A binder at this site had to cover exposed hydrophobic side chains while accommodating the charged residues around them, most of them glutamates. The site spanned two helices and the adjoining loops and strand of an MCpol domain-containing protein from Streptomyces, and the binder was a nanobody. All structures and binding outcomes here were computed, not measured.

Target sequence: MPFAIIDGDDIGNKVESFILANDVANFIESSRRINFELEGLATRMKELPGVSLVHAGGDSLLIEMEDEAVGLVVEVVNMEQKPGSLTFSAGIGSTLRRSFMALRMAKSSGKCRVVRFEEERE

Starting nanobody, numbered sequentially rather than by an antibody scheme: QLQLVESGGGLVQAGGSLRLSCTASGSNYPMGWFRQGPGKEREFVAYISWDGGSPYYADSVKGRFTISRDNAKNTLYLQMNSLKSEDTAVYYCAAKRPPLIGNAVWGKGTRVTVSS

Structure prediction before any mutation:
Amino acid sequence: MPFAIIDGDDIGNKVESFILANDVANFIESSRRINFELEGLATRMKELPGVSLVHAGGDSLLIEMEDEAVGLVVEVVNMEQKPGSLTFSAGIGSTLRRSFMALRMAKSSGKCRVVRFEEERE
Amino acid sequence: QLQLVESGGGLVQAGGSLRLSCTASGSNYPMGWFRQGPGKEREFVAYISWDGGSPYYADSVKGRFTISRDNAKNTLYLQMNSLKSEDTAVYYCAAKRPPLIGNAVWGKGTRVTVSS
């Protein structure tokens, strides 16, 4: 039963400029938009056949999915990307640890992408 | 409880078209199409939410397949155009059981064979 960890990209960095400029209004608006997008993504994931939302917290979602649903989850994450605004990185693996390692790879490889932890082919 | 019955499969020439149907025994389920080709794992094809959101497609079928639903008949459709030999598979309907927790409910499948 694969897991996916989905995490919003650069959330701290996006709001930091408003903090440094004492721009309270845009800080609040940015925070609301981020929360709205994450809640929307969580709701969409719960609807998918073969997908269960395990946890939604902070800037991330943890989901569990049947093997057949992995392609659907990848497609939903990719369609929710909004380059220049809010993007997501996701890691998919057969265990929670592998999902996290894949997420770190997604983040280090440029963000705004889904990485699957793949078993080495022999 | 929730039962899914696929129909509309058959033999069709490459370049041809076929329409699959899936009837659910209840209403308002998120539903999608999956397929399993010979010697392959079952894979995602298309999905549409029950609330009329935008449909999702696997890259391999984008522009050729169209998913739709008729909620009055509890029926999901897959219009398959410009069929290719690699579309040969058993096509399965899947739904998310309320309260939207747990595994998908699967139909028995309908076979599509695309001859060249």
């Amino acid at each position: 039963m694969p897991f996916a960890i989905i995490d919003g990209d650069d959330i701290g960095n996006k709001v930091e400029s408003f903090i440094l400029a004492n721009d309270v209004a845009n800080f609040i608006e940015s925070s609301r938009r981020i929360n709205f997008e994450l809640e929307g993504l969580a709701t969409r994931m719960k609807e998918l056949p073969g997908v269960s939302l395990v946890h939604a917290g902070g800037d991330s979602l943890l989901i569990e999915m049947e093997d057949e649903a992995v392609g659907l989850v990848v497609e939903v994450v990719n369609m929710e990307q909004k380059p220049g605004s809010l993007t997501f990185s996701a890691g998919i693996g057969s265990t929670l640890r592998r999902s996290f390692m894949a997420l770190r790879m997604a983040k280090s490889s440029g963000k705004c992408r889904v990485v699957r932890f793949e078993e080495e082919r022999e | 409880q929730l039962q899914l019955v696929e129909s509309g499969g058959g033999l069709v020439q490459a370049g041809g078209s076929l329409r699959l149907s899936c009837t659910a025994s209840g209403s308002n389920y998120p539903m999608g199409w999956f397929r399993q080709g010979p010697g392959k794992e079952r894979e995602f094809v298309a999905y549409i939410s029950w609330d009329g959101g935008s449909p999702y497609y696997a890259d391999s079928v984008k522009g050729r397949f169209t998913i739709s639903r008729d909620n009055a008949k509890n029926t999901l459709y897959l219009q398959m155009n410009s069929l290719k030999s690699e579309d040969t598979a058993v096509y399965y309907c899947a739904a998310k059981r309320p309260p939207l927790i747990g595994n998908a409910v699967w139909g028995k499948g309908t076979r599509v064979t695309v001859s060249s």

In the starting model, binder Phe44, Tyr47 and Tyr56 covered a surface that included target Leu48, Pro49, Leu72, Val76 and Met79. Binder Arg42 and Lys62 formed salt bridges with target Glu68 and Glu75, respectively, and binder Lys96 hydrogen-bonded to the backbone of target Val51. Each design was built on the best design so far and compared with it, and only improvements were carried forward.

## Design 1: P30N

As a result of P30N, much of the predicted affinity toward the target was lost. Binder Pro30, in the first binding loop (CDR1), had rested against target Glu47, and with asparagine the nanobody could not be placed reliably. Proline restricts the backbone, so the loop may have needed that stiffness in the context of the starting sequence.

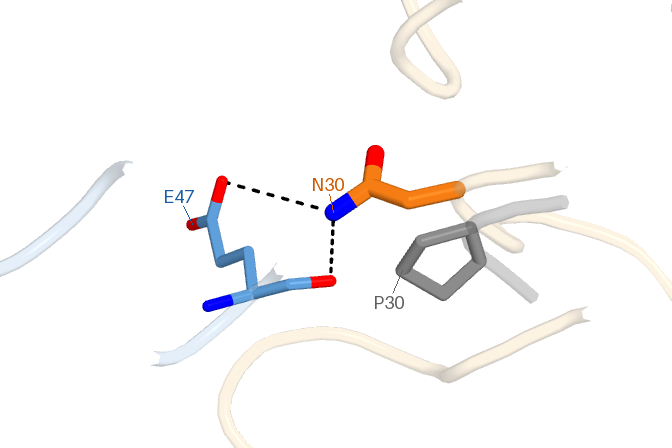
P30N beside target Glu47, with the old side chain in gray, the new one in orange and the target in blue. Dashes in these pictures mark polar contacts in a single prediction; the text counts only contacts that most of the models share.

## Design 2: I101S

With I101S engineered into the binder, the target was predicted to find it a tighter partner, and the change was kept. Neither side chain at this position in the third binding loop (CDR3) made steady contact with the target. However, neighboring binder Gly102 gained backbone-to-backbone hydrogen bonds with target Gly50 and Val51, while binder Phe44 lost contact with target Glu75. The smaller, polar serine may have let the loop settle against the target backbone.

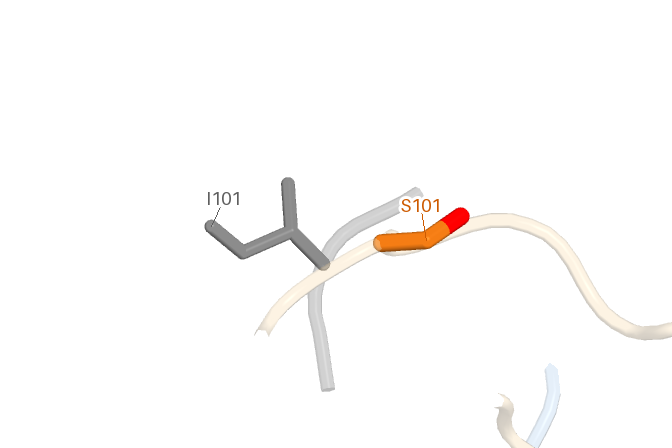
I101S, with no target residue near enough to be drawn.

## Design 3: S49G+A94L+G102S

If S49G+A94L+G102S were made, binding would be expected to suffer severely. Binder Ser49 had grazed target Arg44 and Glu47, binder Ala94 had grazed target Pro49, and binder Gly102 had supplied the new backbone hydrogen bonds. The variant had no dependable binding pose. Added flexibility at 49, bulk at 94 or the loss of glycine's backbone freedom at 102 could each have been responsible.

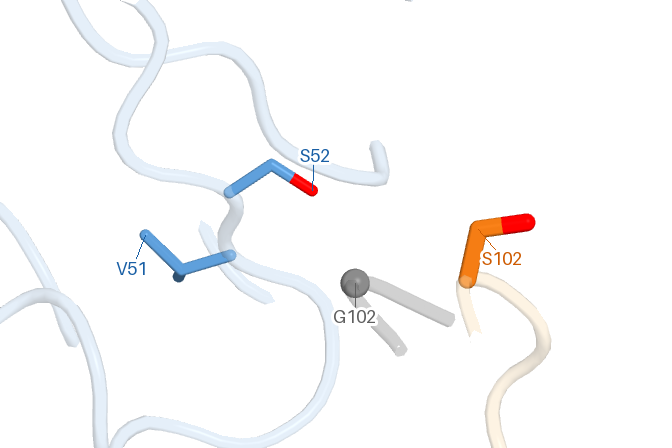
G102S laid onto the earlier design's pose, beside target Val51 and Ser52.

## Design 4: G53D

With G53D, predicted affinity was neither gained nor lost, and glycine stayed. In this part of the second binding loop (CDR2), neither residue engaged the target steadily, which may explain why an added negative charge was tolerated. Binder Lys96 lost its packing against target Leu48 at little apparent cost.

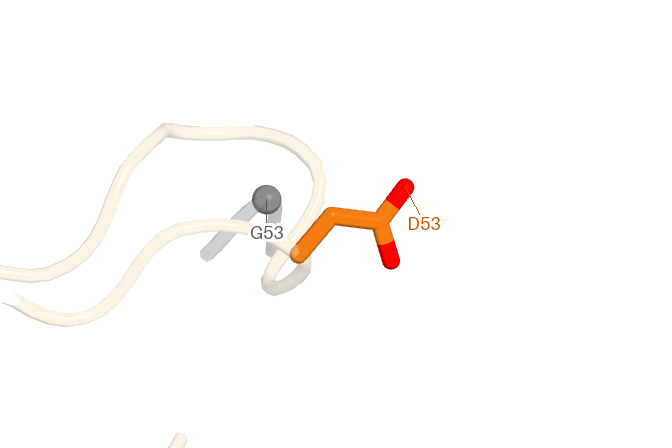
G53D, with no target residue close enough to show.

## Design 5: N103S

Carrying N103S, the binder was modelled as an essentially unchanged partner, so the change was not adopted here. Asparagine and serine, both small and polar, only brushed target Gly50 and Glu66 from this CDR3 position. Binder Phe44 regained contact with target Glu75, without a clear benefit.

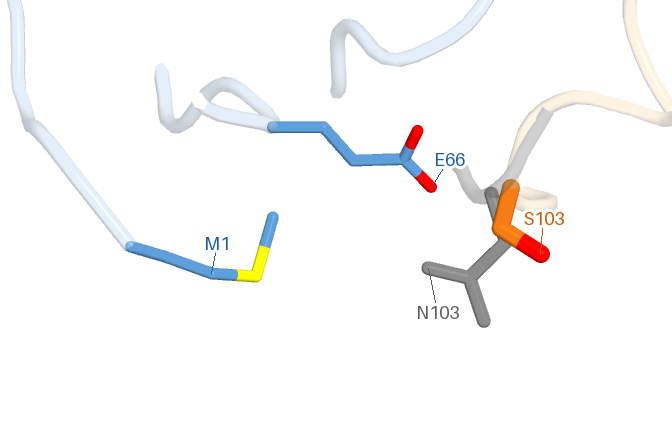
N103S near target Met1 and Glu66.

## Design 6: Y56T

If Y56T were made, the prediction was that binding would be compromised. Binder Tyr56, at the end of CDR2, had lain across target Glu75, Val76 and Met79. Threonine kept Glu75 and Met79 but lost Val76, and the hydrogen bond between binder Gly102 and target Gly50 also disappeared. A short, branched side chain probably could not cover this helix as an aromatic ring did.

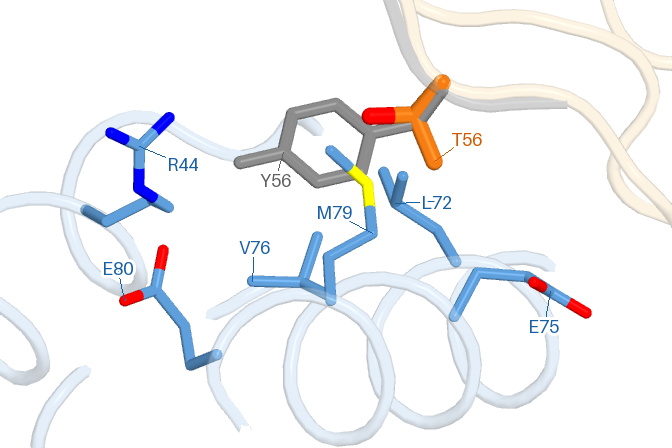
Y56T among target Arg44, Leu72, Glu75, Val76, Met79 and Glu80.

## Design 7: K96W

As a result of K96W, computed affinity fell steeply. Binder Lys96, in CDR3, had packed along target residues Lys46 to Pro49 and hydrogen-bonded to the backbone of Lys46 and Val51. Tryptophan gave no trustworthy pose. Lysine offers backbone carbonyls an ammonium group on a slender, flexible chain, an arrangement that a rigid indole presumably could not reproduce.

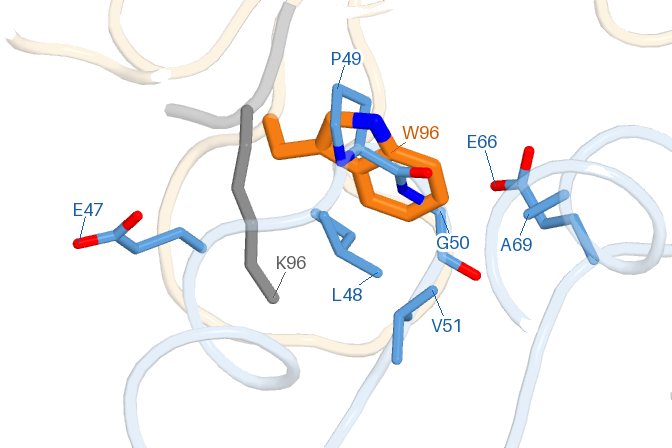
K96W laid onto the earlier design's pose, with target Glu47 through Val51, Glu66 and Ala69.

## Design 8: P30N+P98N+N103S

With P30N+P98N+N103S built in, the target was predicted to find the binder a tighter partner, and all three changes were carried forward. Binder Asn30 only skimmed target Glu47 and Pro49, where proline had packed against Glu47. Binder position 98 still made no steady contact, and 103 stayed lightly against target Gly50 and Glu66, so the contacts did not explain the gain.

P30N had been very damaging in the starting sequence, N103S alone had been neutral, and P98N had not been isolated. No single change could take the credit, and the effect of a substitution evidently depended on the surrounding sequence.

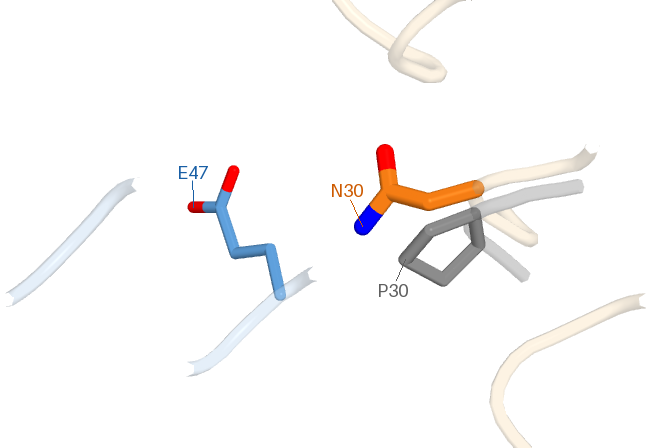
P30N in the combined variant, beside target Glu47.

## Design 9: N30D

If N30D were made, binding would be expected to weaken greatly. Binder Asn30 had lightly touched target Glu47 and Pro49, and with aspartate no reliable complex emerged. The two side chains are almost the same shape, which pointed to charge as the cause, plausibly repulsion from target Glu47.

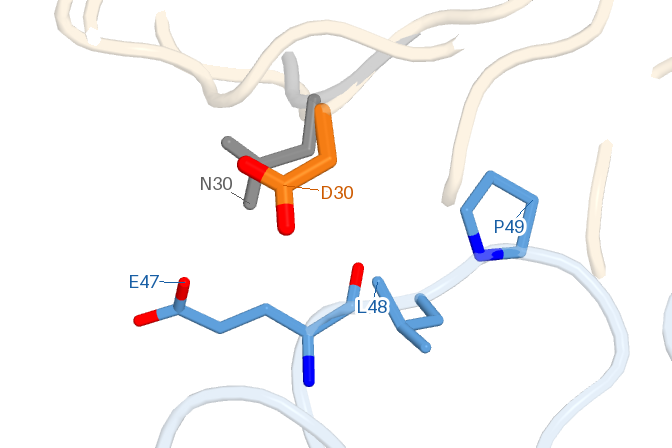
N30D laid onto the earlier design's pose, near target Glu47, Leu48 and Pro49.

## Design 10: L100S

Through L100S, predicted affinity was gained, and this became the best design so far. Binder Leu100 had touched target Glu47 in the starting model but by now made no steady contact, and neither did serine. The contacts offered no explanation, although a polar residue may have suited a loop position no longer held against the target.

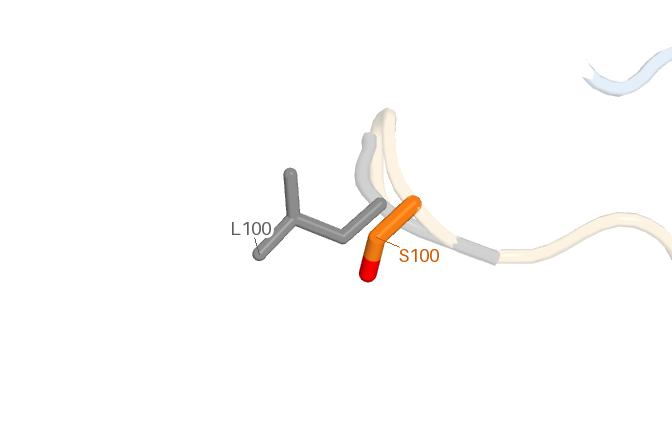
L100S, with no target residue within drawing distance.

## Design 11: K96Y

With K96Y, the binder was modelled as a far looser partner. Binder Lys96 had hydrogen-bonded to the backbone of target Lys46, Leu48 and Val51 while lying against Glu47, Leu48 and Pro49. Tyrosine, like tryptophan, left no credible pose. Both aromatics can donate a hydrogen bond, so this spot seemed to require lysine's narrow shape, its charge or both.

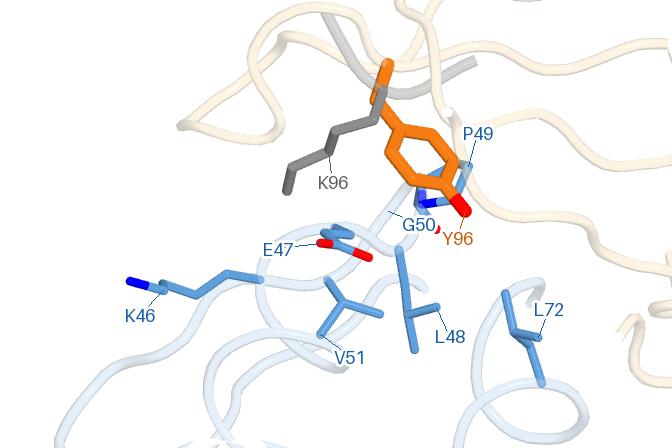
K96Y laid onto the earlier design's pose, with target Lys46 through Val51 and Leu72.

## Design 12: S103P

If S103P were made, predicted binding would be badly compromised. Proline lost the light contact that binder Ser103 had with target Gly50 and Glu66, and target Glu47 now packed against binder Asn30 instead of Lys96. Since asparagine and serine had both been tolerated, proline's constrained backbone or missing amide hydrogen probably distorted CDR3.

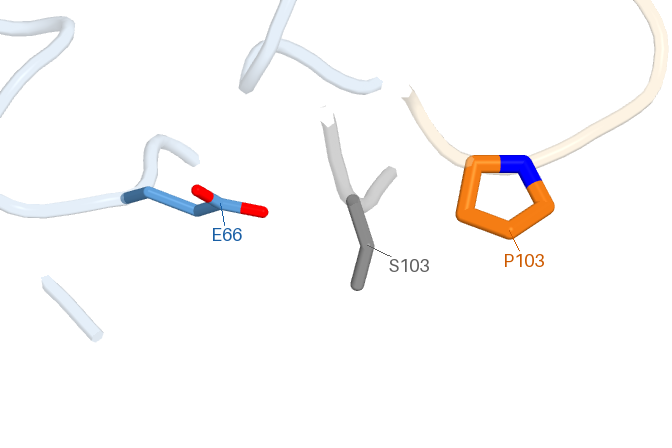
S103P beside target Glu66.

## Design 13: N28G+Y29L+P99S

As a result of N28G+Y29L+P99S, a great deal of modelled affinity was lost. Binder positions 28 and 29 in CDR1 had no steady target contact before or after, while position 99 in CDR3 lost its slight touch on target Lys46. The salt bridge from binder Arg42 to target Glu68 vanished, as did the packing of binder Lys96 against target Glu47. Altered loop shape was a plausible cause, but this design could not separate the three changes.

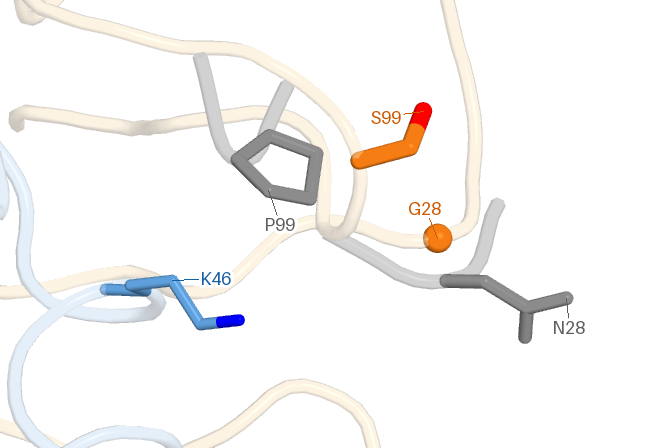
P99S and N28G, with target Lys46.

## Design 14: P55T

With P55T engineered in, the target was predicted to find the binder a tighter partner, and threonine was retained. This CDR2 position made no steady contact in either form, but both of its neighbors gained interactions. Binder Ser54 hydrogen-bonded to target Arg44, and binder Tyr56 reached target Leu72. Farther away, binder Asn30 settled against target Glu47. Removing the proline may have let CDR2 fit the helices more closely.

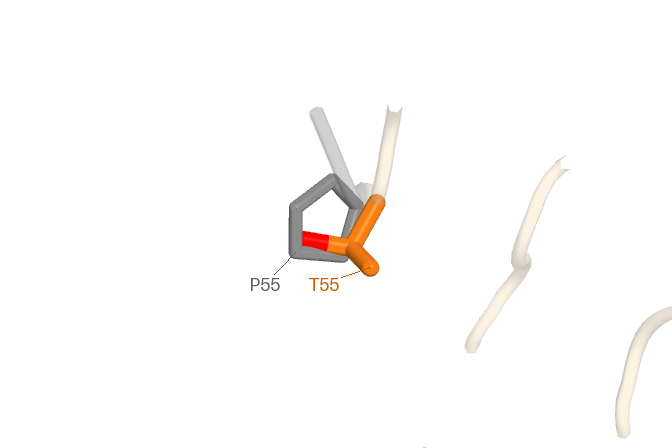
P55T, with no target residue close enough to appear.

## Design 15: A94K

If A94K were made, binding would be expected to weaken. At the base of CDR3, binder Ala94 had only grazed target Pro49, whereas lysine packed against it and formed salt bridges with target Glu66 and Glu68. Binder Phe44 also gained a backbone hydrogen bond with Glu68. However, binder Arg42 lost its own salt bridge to that glutamate, and binder Asn30 and Lys96 lost their packing against target Glu47. The new charge pairs apparently displaced interactions that were worth more.

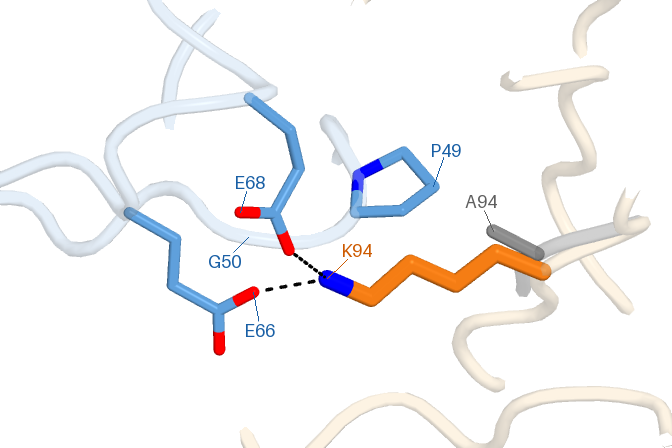
A94K with target Pro49, Gly50, Glu66 and Glu68.

## Design 16: A104T

As a result of A104T, predicted affinity was lost. Threonine, late in CDR3, kept alanine's contact with target Pro49 and added a hydrogen bond to the backbone of target Gly50. Meanwhile, binder Lys96 stopped packing against target Glu47 and Leu48. The branched side chain may have shifted the loop enough to outweigh its new bond.

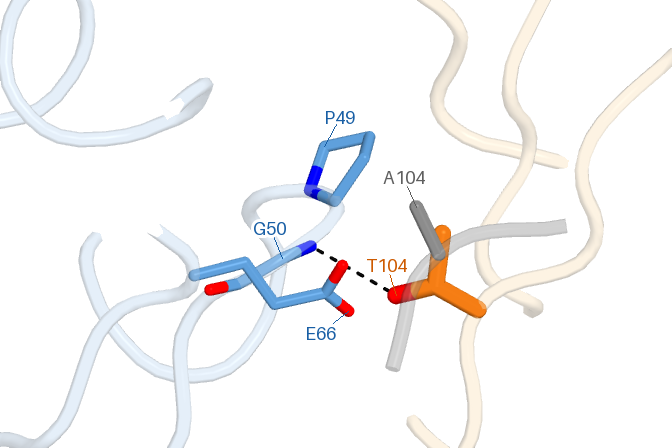
A104T beside target Pro49, Gly50 and Glu66.

## Design 17: A94S

With A94S, the binder was computed to be a looser partner. Serine touched target Pro49 as lightly as alanine had, and binder Gly102 regained its backbone hydrogen bond with target Gly50, so the contacts did not account for the loss. Taken with the lysine and leucine variants, the result was consistent with a preference for a residue both small and nonpolar.

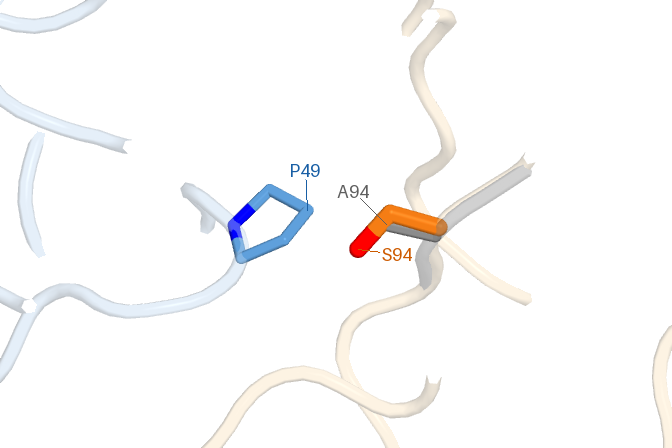
A94S near target Pro49.

## Design 18: P99S

If P99S were made alone, predicted binding would be severely compromised. The light contact with target Lys46 disappeared, and again binder Arg42 lost its salt bridge to target Glu68 and binder Lys96 its packing against target Glu47. These losses matched those of Design 13, suggesting that P99S had been sufficient to cause them. This proline probably mattered by shaping CDR3.

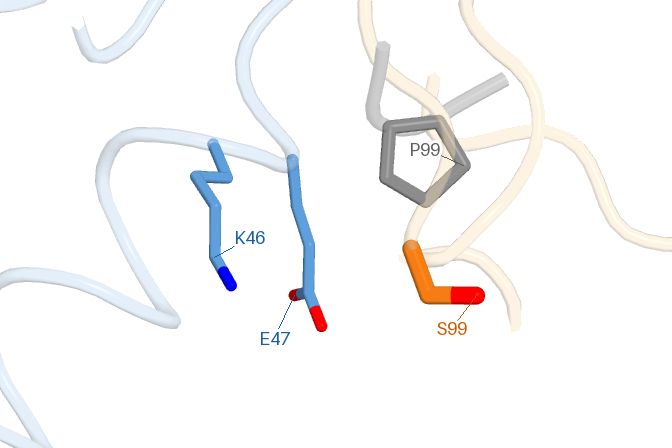
P99S beside target Lys46 and Glu47.

## Design 19: Y56M

With Y56M, modelled affinity dropped sharply. Binder Tyr56 had hydrogen-bonded to target Arg44 and Glu80 and packed against Arg44, Leu72, Glu75, Val76 and Met79. Methionine kept only the hydrophobic partners Leu72, Val76 and Met79. Binder Asn30 also lost its packing against target Glu47, and binder Arg42 its salt bridge. New hydrogen bonds from binder Gly102 to target Gly50 and Ser52, and from binder Trp106 to target Glu66, did not compensate. Methionine and threonine each seemed to supply only part of what tyrosine offered.

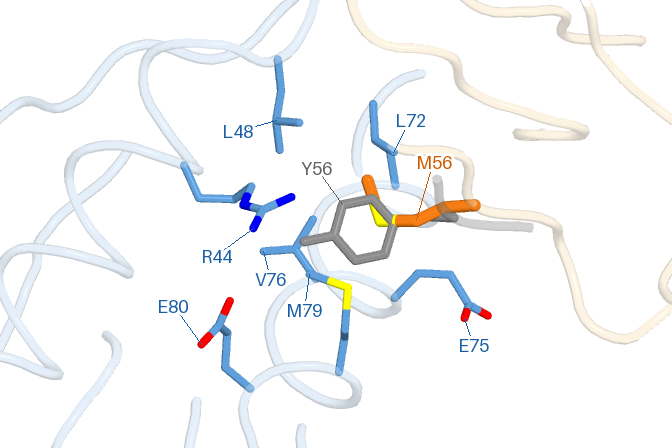
Y56M among target Arg44, Leu48, Leu72, Glu75, Val76, Met79 and Glu80.

## The resulting nanobody

The best design overall was Design 14, which carried P30N+P55T+P98N+L100S+I101S+N103S. It was predicted to bind far better than the starting nanobody, with a confidently modelled interface.

Final sequence: QLQLVESGGGLVQAGGSLRLSCTASGSNYNMGWFRQGPGKEREFVAYISWDGGSTYYADSVKGRFTISRDNAKNTLYLQMNSLKSEDTAVYYCAAKRNPSSGSAVWGKGTRVTVSS

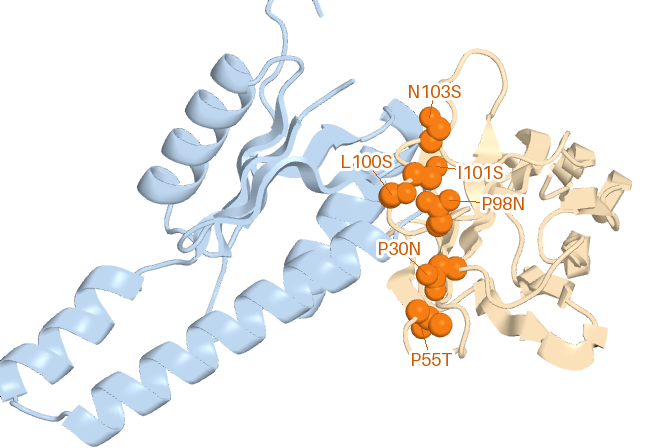
The whole final complex, with the target in pale blue, the binder in pale orange and the side chains that differ from the start as orange spheres.

## What the predictions favored

The predictions favored tyrosine at binder position 56, with a ring to cover target Leu72, Val76 and Met79 and a hydroxyl suited to the polar rim at Arg44 and Glu80. At binder position 96 they favored lysine, lying along target Glu47 to Pro49 and bonding to the nearby backbone.

The binder's Phe44 and Tyr47 covered target Leu72 and its surroundings, its Phe34 and Trp106 lay against target Glu68, and its Arg42 and Lys62 paired with target Glu68 and Glu75. These positions were never varied, although every design that kept a pose but lost the Arg42 salt bridge was predicted to bind worse.

The predicted gains came from small, neutral polar residues at loop positions with little direct contact, notably Thr55, Ser100 and Ser101. Prolines had to be judged individually, since the models preferred losing Pro55 but keeping Pro99. They also preferred alanine at binder positions 94 and 104, even over residues that added salt bridges or hydrogen bonds. The other changes to avoid, by these predictions, were a negative charge at 30, threonine or methionine at 56, an aromatic ring at 96 and proline at 103.